The target is a GIY-YIG nuclease family protein from Bacillota.

Target sequence: MEFFYYVYLFRIKATGKVIYVGSTRTVGERINEHRRSMREDDRAQPIHKYLHANHLELIKDVEIDIVDYAKSKQKGLELESYYYHKYEITAINVWDANKRDGNNSPRQRRLVSKDGKDFYNSQRDAAVKLGITRSAVAQMVKRGELIPQLIPDKYQNIETGERFASGYQVQHLYNLDSKTINKLNKNGEIIVNGMTIRKV

Starting minibinder sequence: MSAEIFARLFKDVRNELKPSAERGEDEQKAAKDLADVIQGYSDDPEEAKQLAAKIIIKLYAEEDEFSDAEKKLLKLFDKNFEKLLQ

A model of the two together, with the target as the first chain:
Amino acid sequence: MEFFYYVYLFRIKATGKVIYVGSTRTVGERINEHRRSMREDDRAQPIHKYLHANHLELIKDVEIDIVDYAKSKQKGLELESYYYHKYEITAINVWDANKRDGNNSPRQRRLVSKDGKDFYNSQRDAAVKLGITRSAVAQMVKRGELIPQLIPDKYQNIETGERFASGYQVQHLYNLDSKTINKLNKNGEIIVNGMTIRKV
Amino acid sequence: MSAEIFARLFKDVRNELKPSAERGEDEQKAAKDLADVIQGYSDDPEEAKQLAAKIIIKLYAEEDEFSDAEKKLLKLFDKNFEKLLQ
């Protein structure tokens, strides 16, 4: 049986600012956990404390959007990190996401050096290849000297430079049917509204 | 899907929720009825599952307006919609 991990965002309705990303197999239960955590201090996490401090109520003031999905937990966590970096969510969300799922760890992601020239399959791999401790690698990641590689971009709009990690992003942004996405995957590119979307 | 079409879809699911919950004797059939409404709007299983996830979020936001039977059906649908939308 095929189960999806849905990637969702909290977006402030008044400003459009994305302040949180998460992933879940059980959409309703996860949303109810967030609503309960807004009401109960012993359950509150940084995102809920942030919302309280800013006088924002979940649902009323903050829209919850499903923006992607994955067919495995690992891919769901990778997409979560992709959207986290895309929307430049800094302290609130990644901390919670890394702790909430138990198996989500930056240590398991590929790492890229700041100049883009060096790649490591994990923090452990980086530690071995650099001849330093895993703790030292973690500090390099914290300082931005090694950057966790999200799910690689798969497509790019050549004219705007915008990049996409999944065919569903392209499909929904440009309102395309599945046949057109299949053509993109088969032929390597398509033309949409006079713009070229190409496989990277 | 446009906001207008999604609003129509959500209204259709909302209108099906009460009668499906009140039938009461076959929980899987009731949940399938909700899935069928969504499948009337999309023949792509992956799109239909995403639409269902969005609908579930909106339904939970209105949960205070639902009867116990409706809440029970919503919970069952939330747990099973992926299987039902194959």

Every structure and binding outcome described here comes from computational prediction rather than measurement.

## Round 1: positions 79 and 81

What happens when the starting binder, our first baseline, receives p.Lys79Tyr and p.Phe81Lys? Both sit in helix 4, where Lys79 has no steady partner and Phe81 rests against target Tyr6.

The pair is predicted to be severely damaging, and no reliable binding pose emerges. Trading an aromatic contact for a charge may be costly, but neither mutation is isolated.

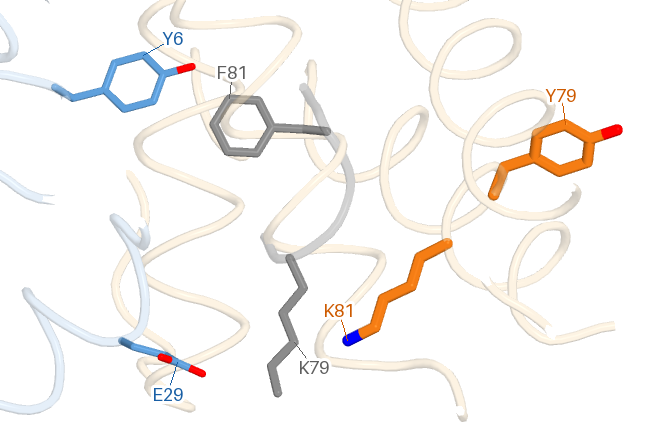
p.Lys79Tyr and p.Phe81Lys, overlaid on the earlier pose near target Tyr6 and Glu29, with old side chains gray, new ones orange and target residues blue. Throughout, dashed lines are the polar contacts of just the one model drawn; a bond that most other predictions lack is treated as absent in the text.

## Round 2: position 82

How does p.Glu82Lys fare? The binder's Glu82, in helix 4, touches target Phe3 and Tyr6 and hydrogen-bonds to Tyr6 and the Phe4 backbone.

The charge reversal is predicted to be damaging, leaving the pose uncertain. Lysine's side chain cannot accept hydrogen bonds, which may matter here.

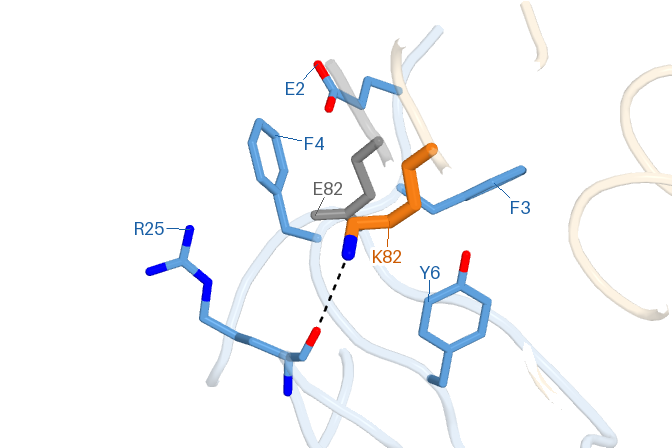
p.Glu82Lys beside target Phe3, Phe4 and Tyr6.

## Round 3: position 82

What about p.Glu82Gln, at the same site against target Phe3, Phe4 and Tyr6?

This mutation is predicted to be advantageous and enters the baseline. Gln82 lies against target Phe3 and Phe4 and hydrogen-bonds to the backbones of Phe4 and Arg25. Binder Lys49 also gains a backbone hydrogen bond with target Tyr6. A neutral amide both donates and accepts, which probably suits exposed backbone.

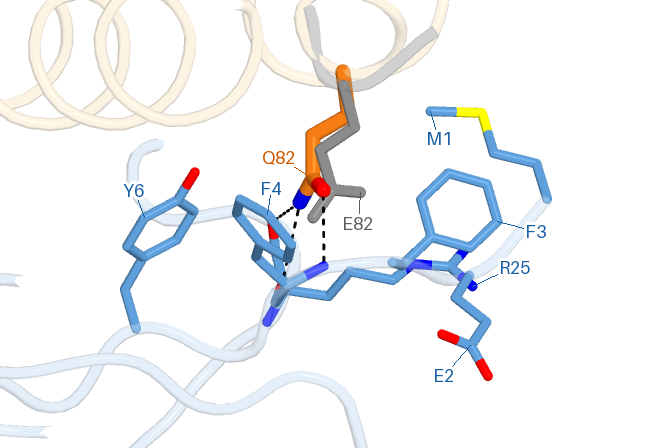
p.Glu82Gln among target Phe3, Phe4, Tyr6 and Arg25.

## Round 4: positions 50 and 53

How does helix 3 respond to p.Gln50Asn with p.Ala53Met? Gln50 grazes target Tyr6 and Tyr69, while Ala53 nestles against target Tyr6 and Val27.

Together they are predicted to be highly damaging, and no dependable pose remains. Methionine may crowd the space alanine occupies, although the shorter Asn50 could contribute.

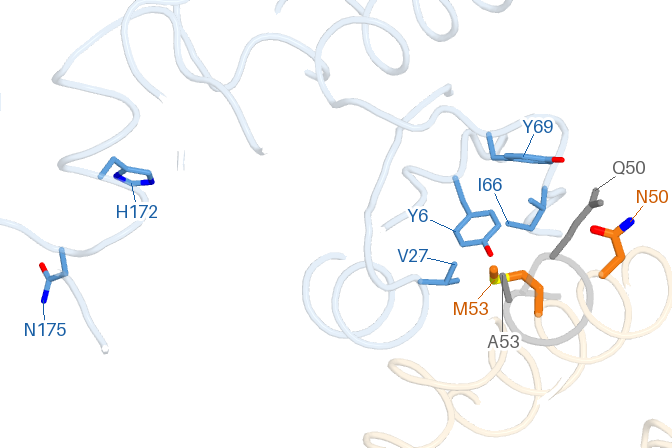
p.Gln50Asn and p.Ala53Met near target Tyr6, Val27, Ile66 and Tyr69.

## Round 5: position 53

What does p.Ala53Leu do on its own, where alanine meets target Tyr6 and Val27?

It is predicted to be damaging. The binder adopts a different pose, with Leu53 against target Val27 and Ile64. As with methionine, the likely problem is too much bulk where the helix approaches the target closely.

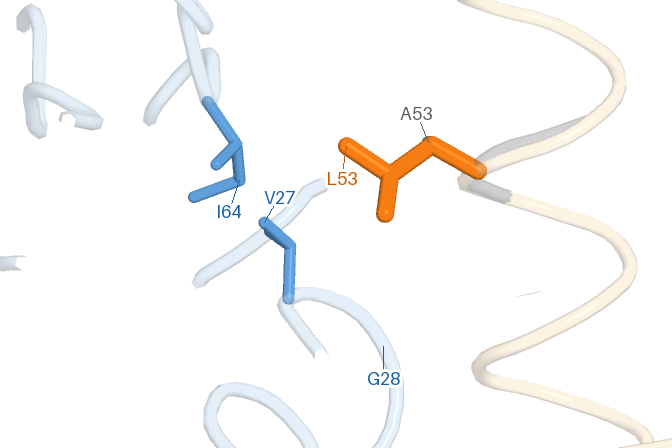
p.Ala53Leu near target Val27, Gly28 and Ile64, with the old binder overlaid on the new pose.

## Round 6: position 49

What follows from p.Lys49Asp? Lys49, in helix 3, leans on target Phe4 and shares a backbone hydrogen bond with target Tyr6.

The swap is predicted to be strongly damaging. Asp49 has no lasting contact, and binder Gln82 loses its bond to target Arg25. Lysine's long carbon chain may cover an aromatic ring better than a short acid can.

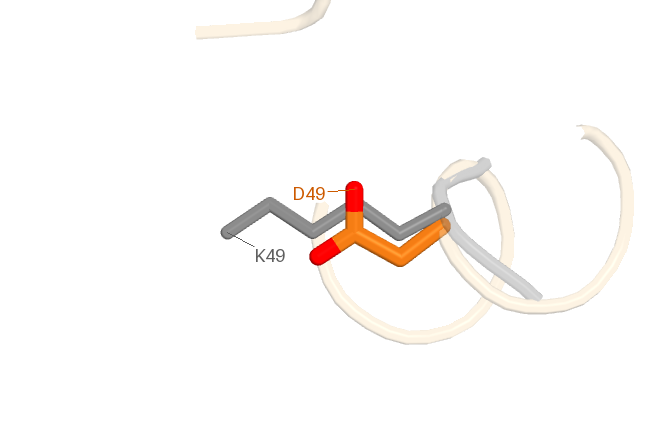
p.Lys49Asp, with the old binder overlaid on the new pose and no target residue close enough to draw.

## Round 7: positions 49 and 61

And if p.Lys49Asp is paired with p.Ala61Arg? Lys49 contacts target Phe4 and Tyr6, and Ala61, further along helix 3, touches target Ile59.

This combination, too, is predicted to be strongly damaging. Yet Asp49 now keeps both partners and Arg61 still reaches target Ile59, though binder Ile57 loses target Ile64. Aspartate at 49 fares poorly with or without its contacts, so they cannot fully explain the result.

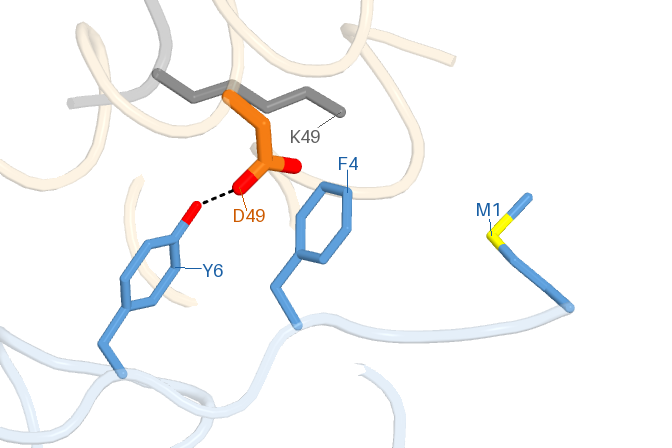
p.Lys49Asp near target Met1, Phe4 and Tyr6.

## Round 8: positions 46 and 79

What comes of p.Glu46Gln with p.Lys79Arg? Glu46, in helix 3, touches target Phe4, hydrogen-bonds to Tyr69 and forms a salt bridge with Lys71. The binder's Lys79 only brushes target Thr26.

The double mutation is predicted to be damaging. Gln46 retains target Phe4 and Tyr69 but loses the salt bridge. Arg79 forms a new one with target Glu29, which apparently does not compensate.

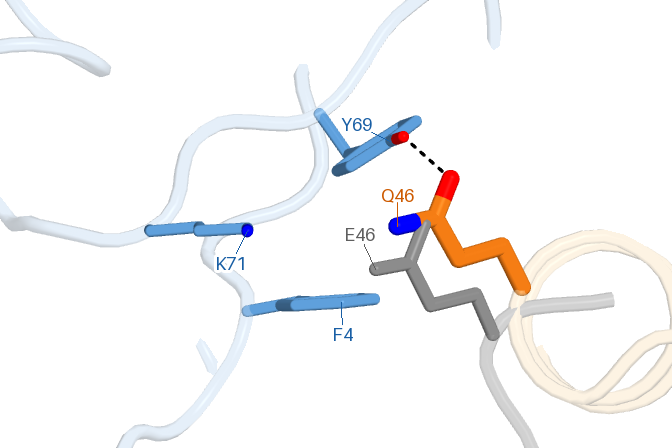
p.Glu46Gln beside target Phe4, Tyr69 and Lys71.

## Round 9: positions 46 and 81

How do the aromatic substitutions p.Glu46Trp and p.Phe81Tyr perform? Glu46 engages target Phe4, Tyr69 and Lys71, and Phe81 rests on target Tyr6.

They are predicted to be very damaging. Trp46 spreads over target Phe4, Tyr6, Tyr69 and Tyr168, and Tyr81 adds a hydrogen bond to Tyr6. Extra contact does not guarantee a better design; the missing bridge to target Lys71 may matter more, though either mutation could be responsible.

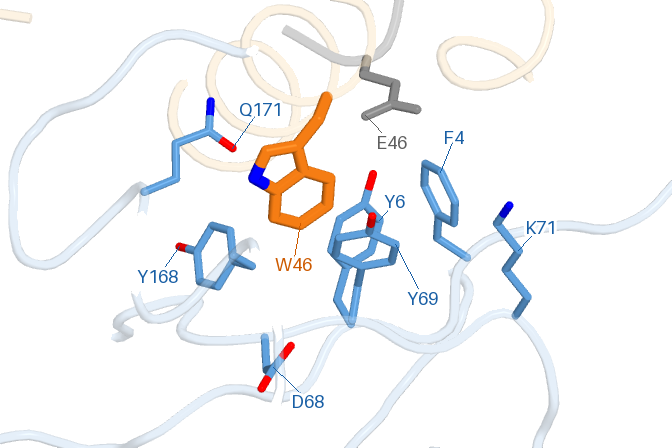
p.Glu46Trp among target Phe4, Tyr6, Tyr69, Lys71 and Tyr168.

## Round 10: position 79

What does p.Lys79Arg do alone, replacing a lysine that skims target Thr26?

It is predicted to be tolerated, with essentially no change, and the baseline keeps lysine. Arg79 makes only glancing contact with target Thr26 and Glu29. This points to Gln46 as the likelier liability in round 8.

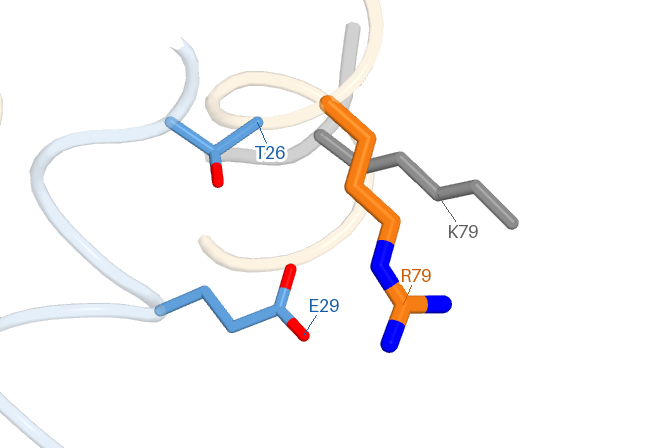
p.Lys79Arg near target Thr26 and Glu29.

## Round 11: positions 49 and 78

What is the effect of p.Lys49Phe with p.Asp78Ile? Lys49 contacts target Phe4 and Tyr6. Asp78, in helix 4, touches target Thr26 and Gly28 and hydrogen-bonds to the backbone of Val27, Gly28 and Glu29.

These mutations are predicted to be severely damaging, with no trustworthy pose. Asp78 appears to cap the exposed backbone amides at the start of a target helix, which isoleucine cannot do. Phe49 may also contribute.

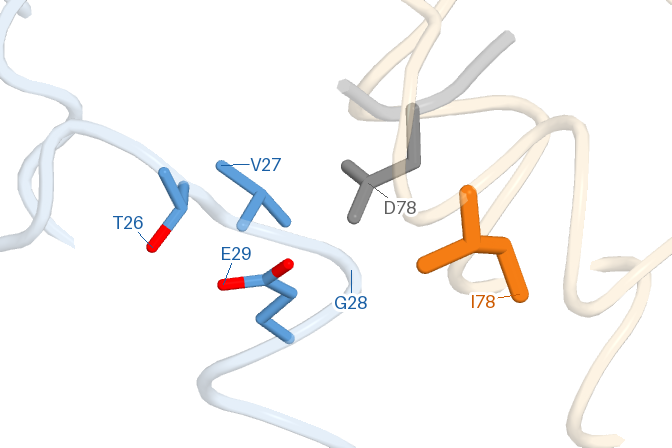
p.Asp78Ile beside target Thr26, Val27, Gly28 and Glu29.

## Round 12: positions 46 and 82

How about p.Glu46Ser with p.Gln82Met? Glu46 engages target Phe4, Tyr69 and Lys71, while Gln82 bonds to the target backbone at Phe4 and Arg25.

The result is predicted to be highly damaging. The pose shifts, Ser46 has no steady partner, and Met82 lies against target Phe4 and Tyr6 without hydrogen bonds. Losing either polar anchor could account for this.

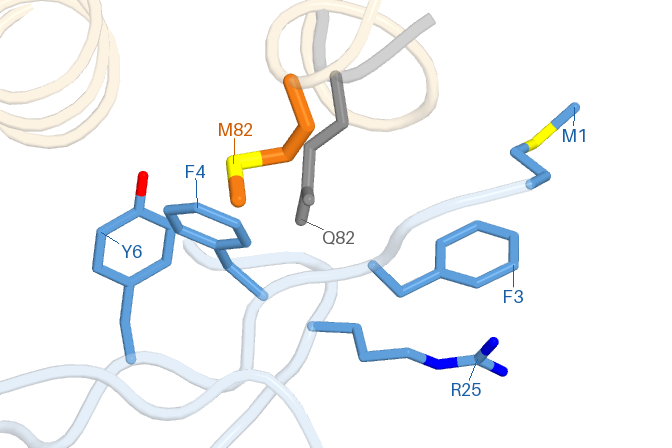
p.Gln82Met near target Phe3, Phe4, Tyr6 and Arg25.

## Round 13: position 78

What does p.Asp78Glu do where aspartate holds the backbone of target Val27, Gly28 and Glu29?

Although the charge is conserved, it is predicted to be severely damaging, and the pose becomes unreliable. The longer side chain may fit this helix cap less comfortably.

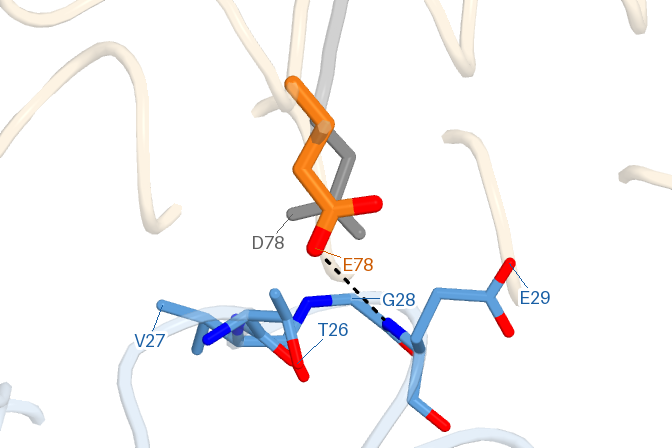
p.Asp78Glu beside target Thr26, Val27, Gly28 and Glu29.

## Round 14: positions 78 and 81

What if p.Asp78Glu comes with p.Phe81Met? Asp78 binds the target backbone from Val27 to Glu29, and Phe81 touches target Tyr6.

The pair is predicted to be damaging, though less so than Glu78 alone. Both new residues keep the old contacts, but hydrogen bonds disappear between binder Glu46 and target Tyr69, and between binder Gln82 and target Arg25. Glutamate can therefore form the cap, perhaps at the cost of displacing the binder slightly.

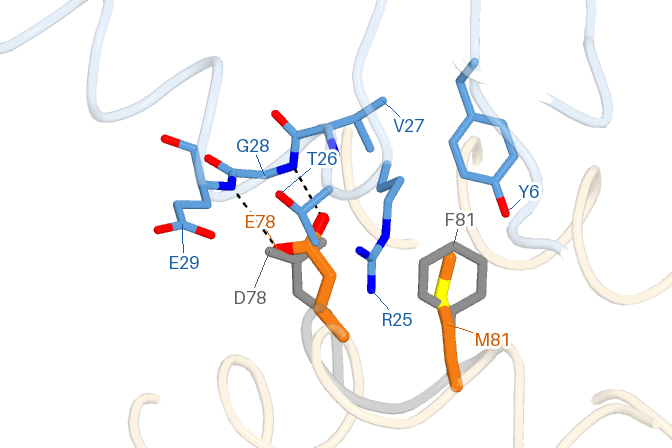
p.Asp78Glu and p.Phe81Met near target Tyr6, Val27, Gly28 and Glu29.

## Round 15: positions 46 and 63

How do p.Glu46Asp and p.Glu63Tyr fare at opposite ends of helix 3? Glu46 engages target Phe4, Tyr69 and Lys71, and Glu63 forms a salt bridge with target Arg35.

Together they are predicted to be strongly advantageous, and both join the baseline. Asp46 gives up target Tyr69 but keeps Phe4 and the Lys71 bridge. Tyr63 exchanges its bridge for packing against target Asn32. Retained charge at 46 and a broad ring at 63 plausibly suit these sites, but their contributions cannot be separated.

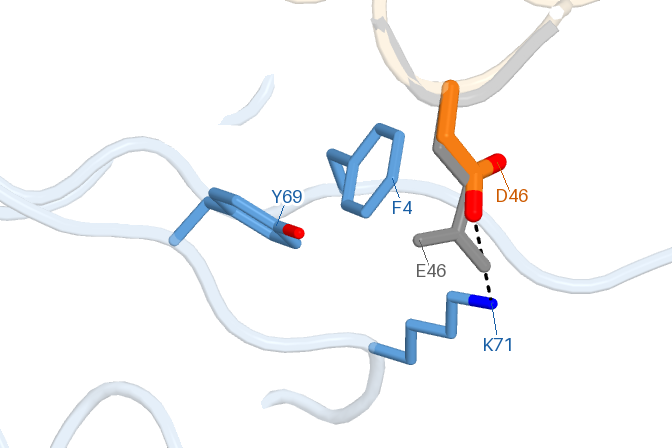
p.Glu46Asp beside target Phe4, Tyr69 and Lys71.

## Round 16: positions 50 and 81

What happens with p.Gln50Met and p.Phe81His? In the baseline, Gln50 touches target Tyr69 and Phe81 touches target Tyr6.

The pair is predicted to be advantageous and is carried forward. Met50 reaches target Phe4, Tyr6, Ile66 and Tyr69, while His81 both packs against and hydrogen-bonds to Tyr6. Flexible methionine probably suits this hydrophobic patch, though neither mutation is tested alone.

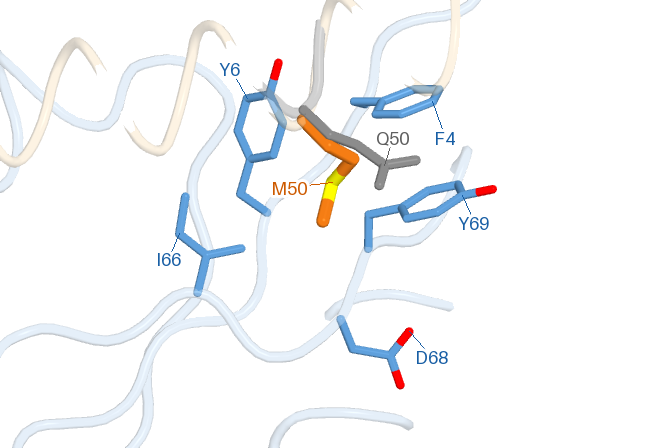
p.Gln50Met among target Phe4, Tyr6, Ile66 and Tyr69.

## What the target wants

The best design carries p.Glu46Asp, p.Gln50Met, p.Glu63Tyr, p.Phe81His and p.Glu82Gln. It is predicted to be far better than the start, with a confidently modelled interface.

Final sequence: MSAEIFARLFKDVRNELKPSAERGEDEQKAAKDLADVIQGYSDDPDEAKMLAAKIIIKLYAEYDEFSDAEKKLLKLFDKNHQKLLQ

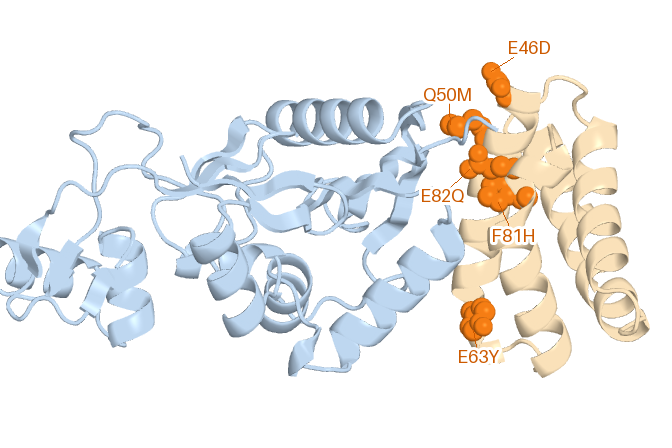
The final complex, with the target pale blue, the binder pale orange and side chains that differ from the start as orange spheres.

Along binder helix 3, the predictions favor an acid at 46 facing target Lys71, lysine at 49 against target Phe4, and a small alanine at 53. Ile57 and Tyr60, never varied, supply packing around target Val27, Ile31, Asn32 and Ile66. In helix 4, they favor aspartate at 78 to cap the target helix and glutamine at 82 to bond with the target backbone. Hydrophobic Met50, aromatic Tyr63 and the polar ring of His81 are favored too, but only on evidence from paired mutations.

The predictions argue against bulk at 53, aspartate at 49, lysine at 82, lengthening or removing the acid at 78 and, less directly, losing the negative charge at 46.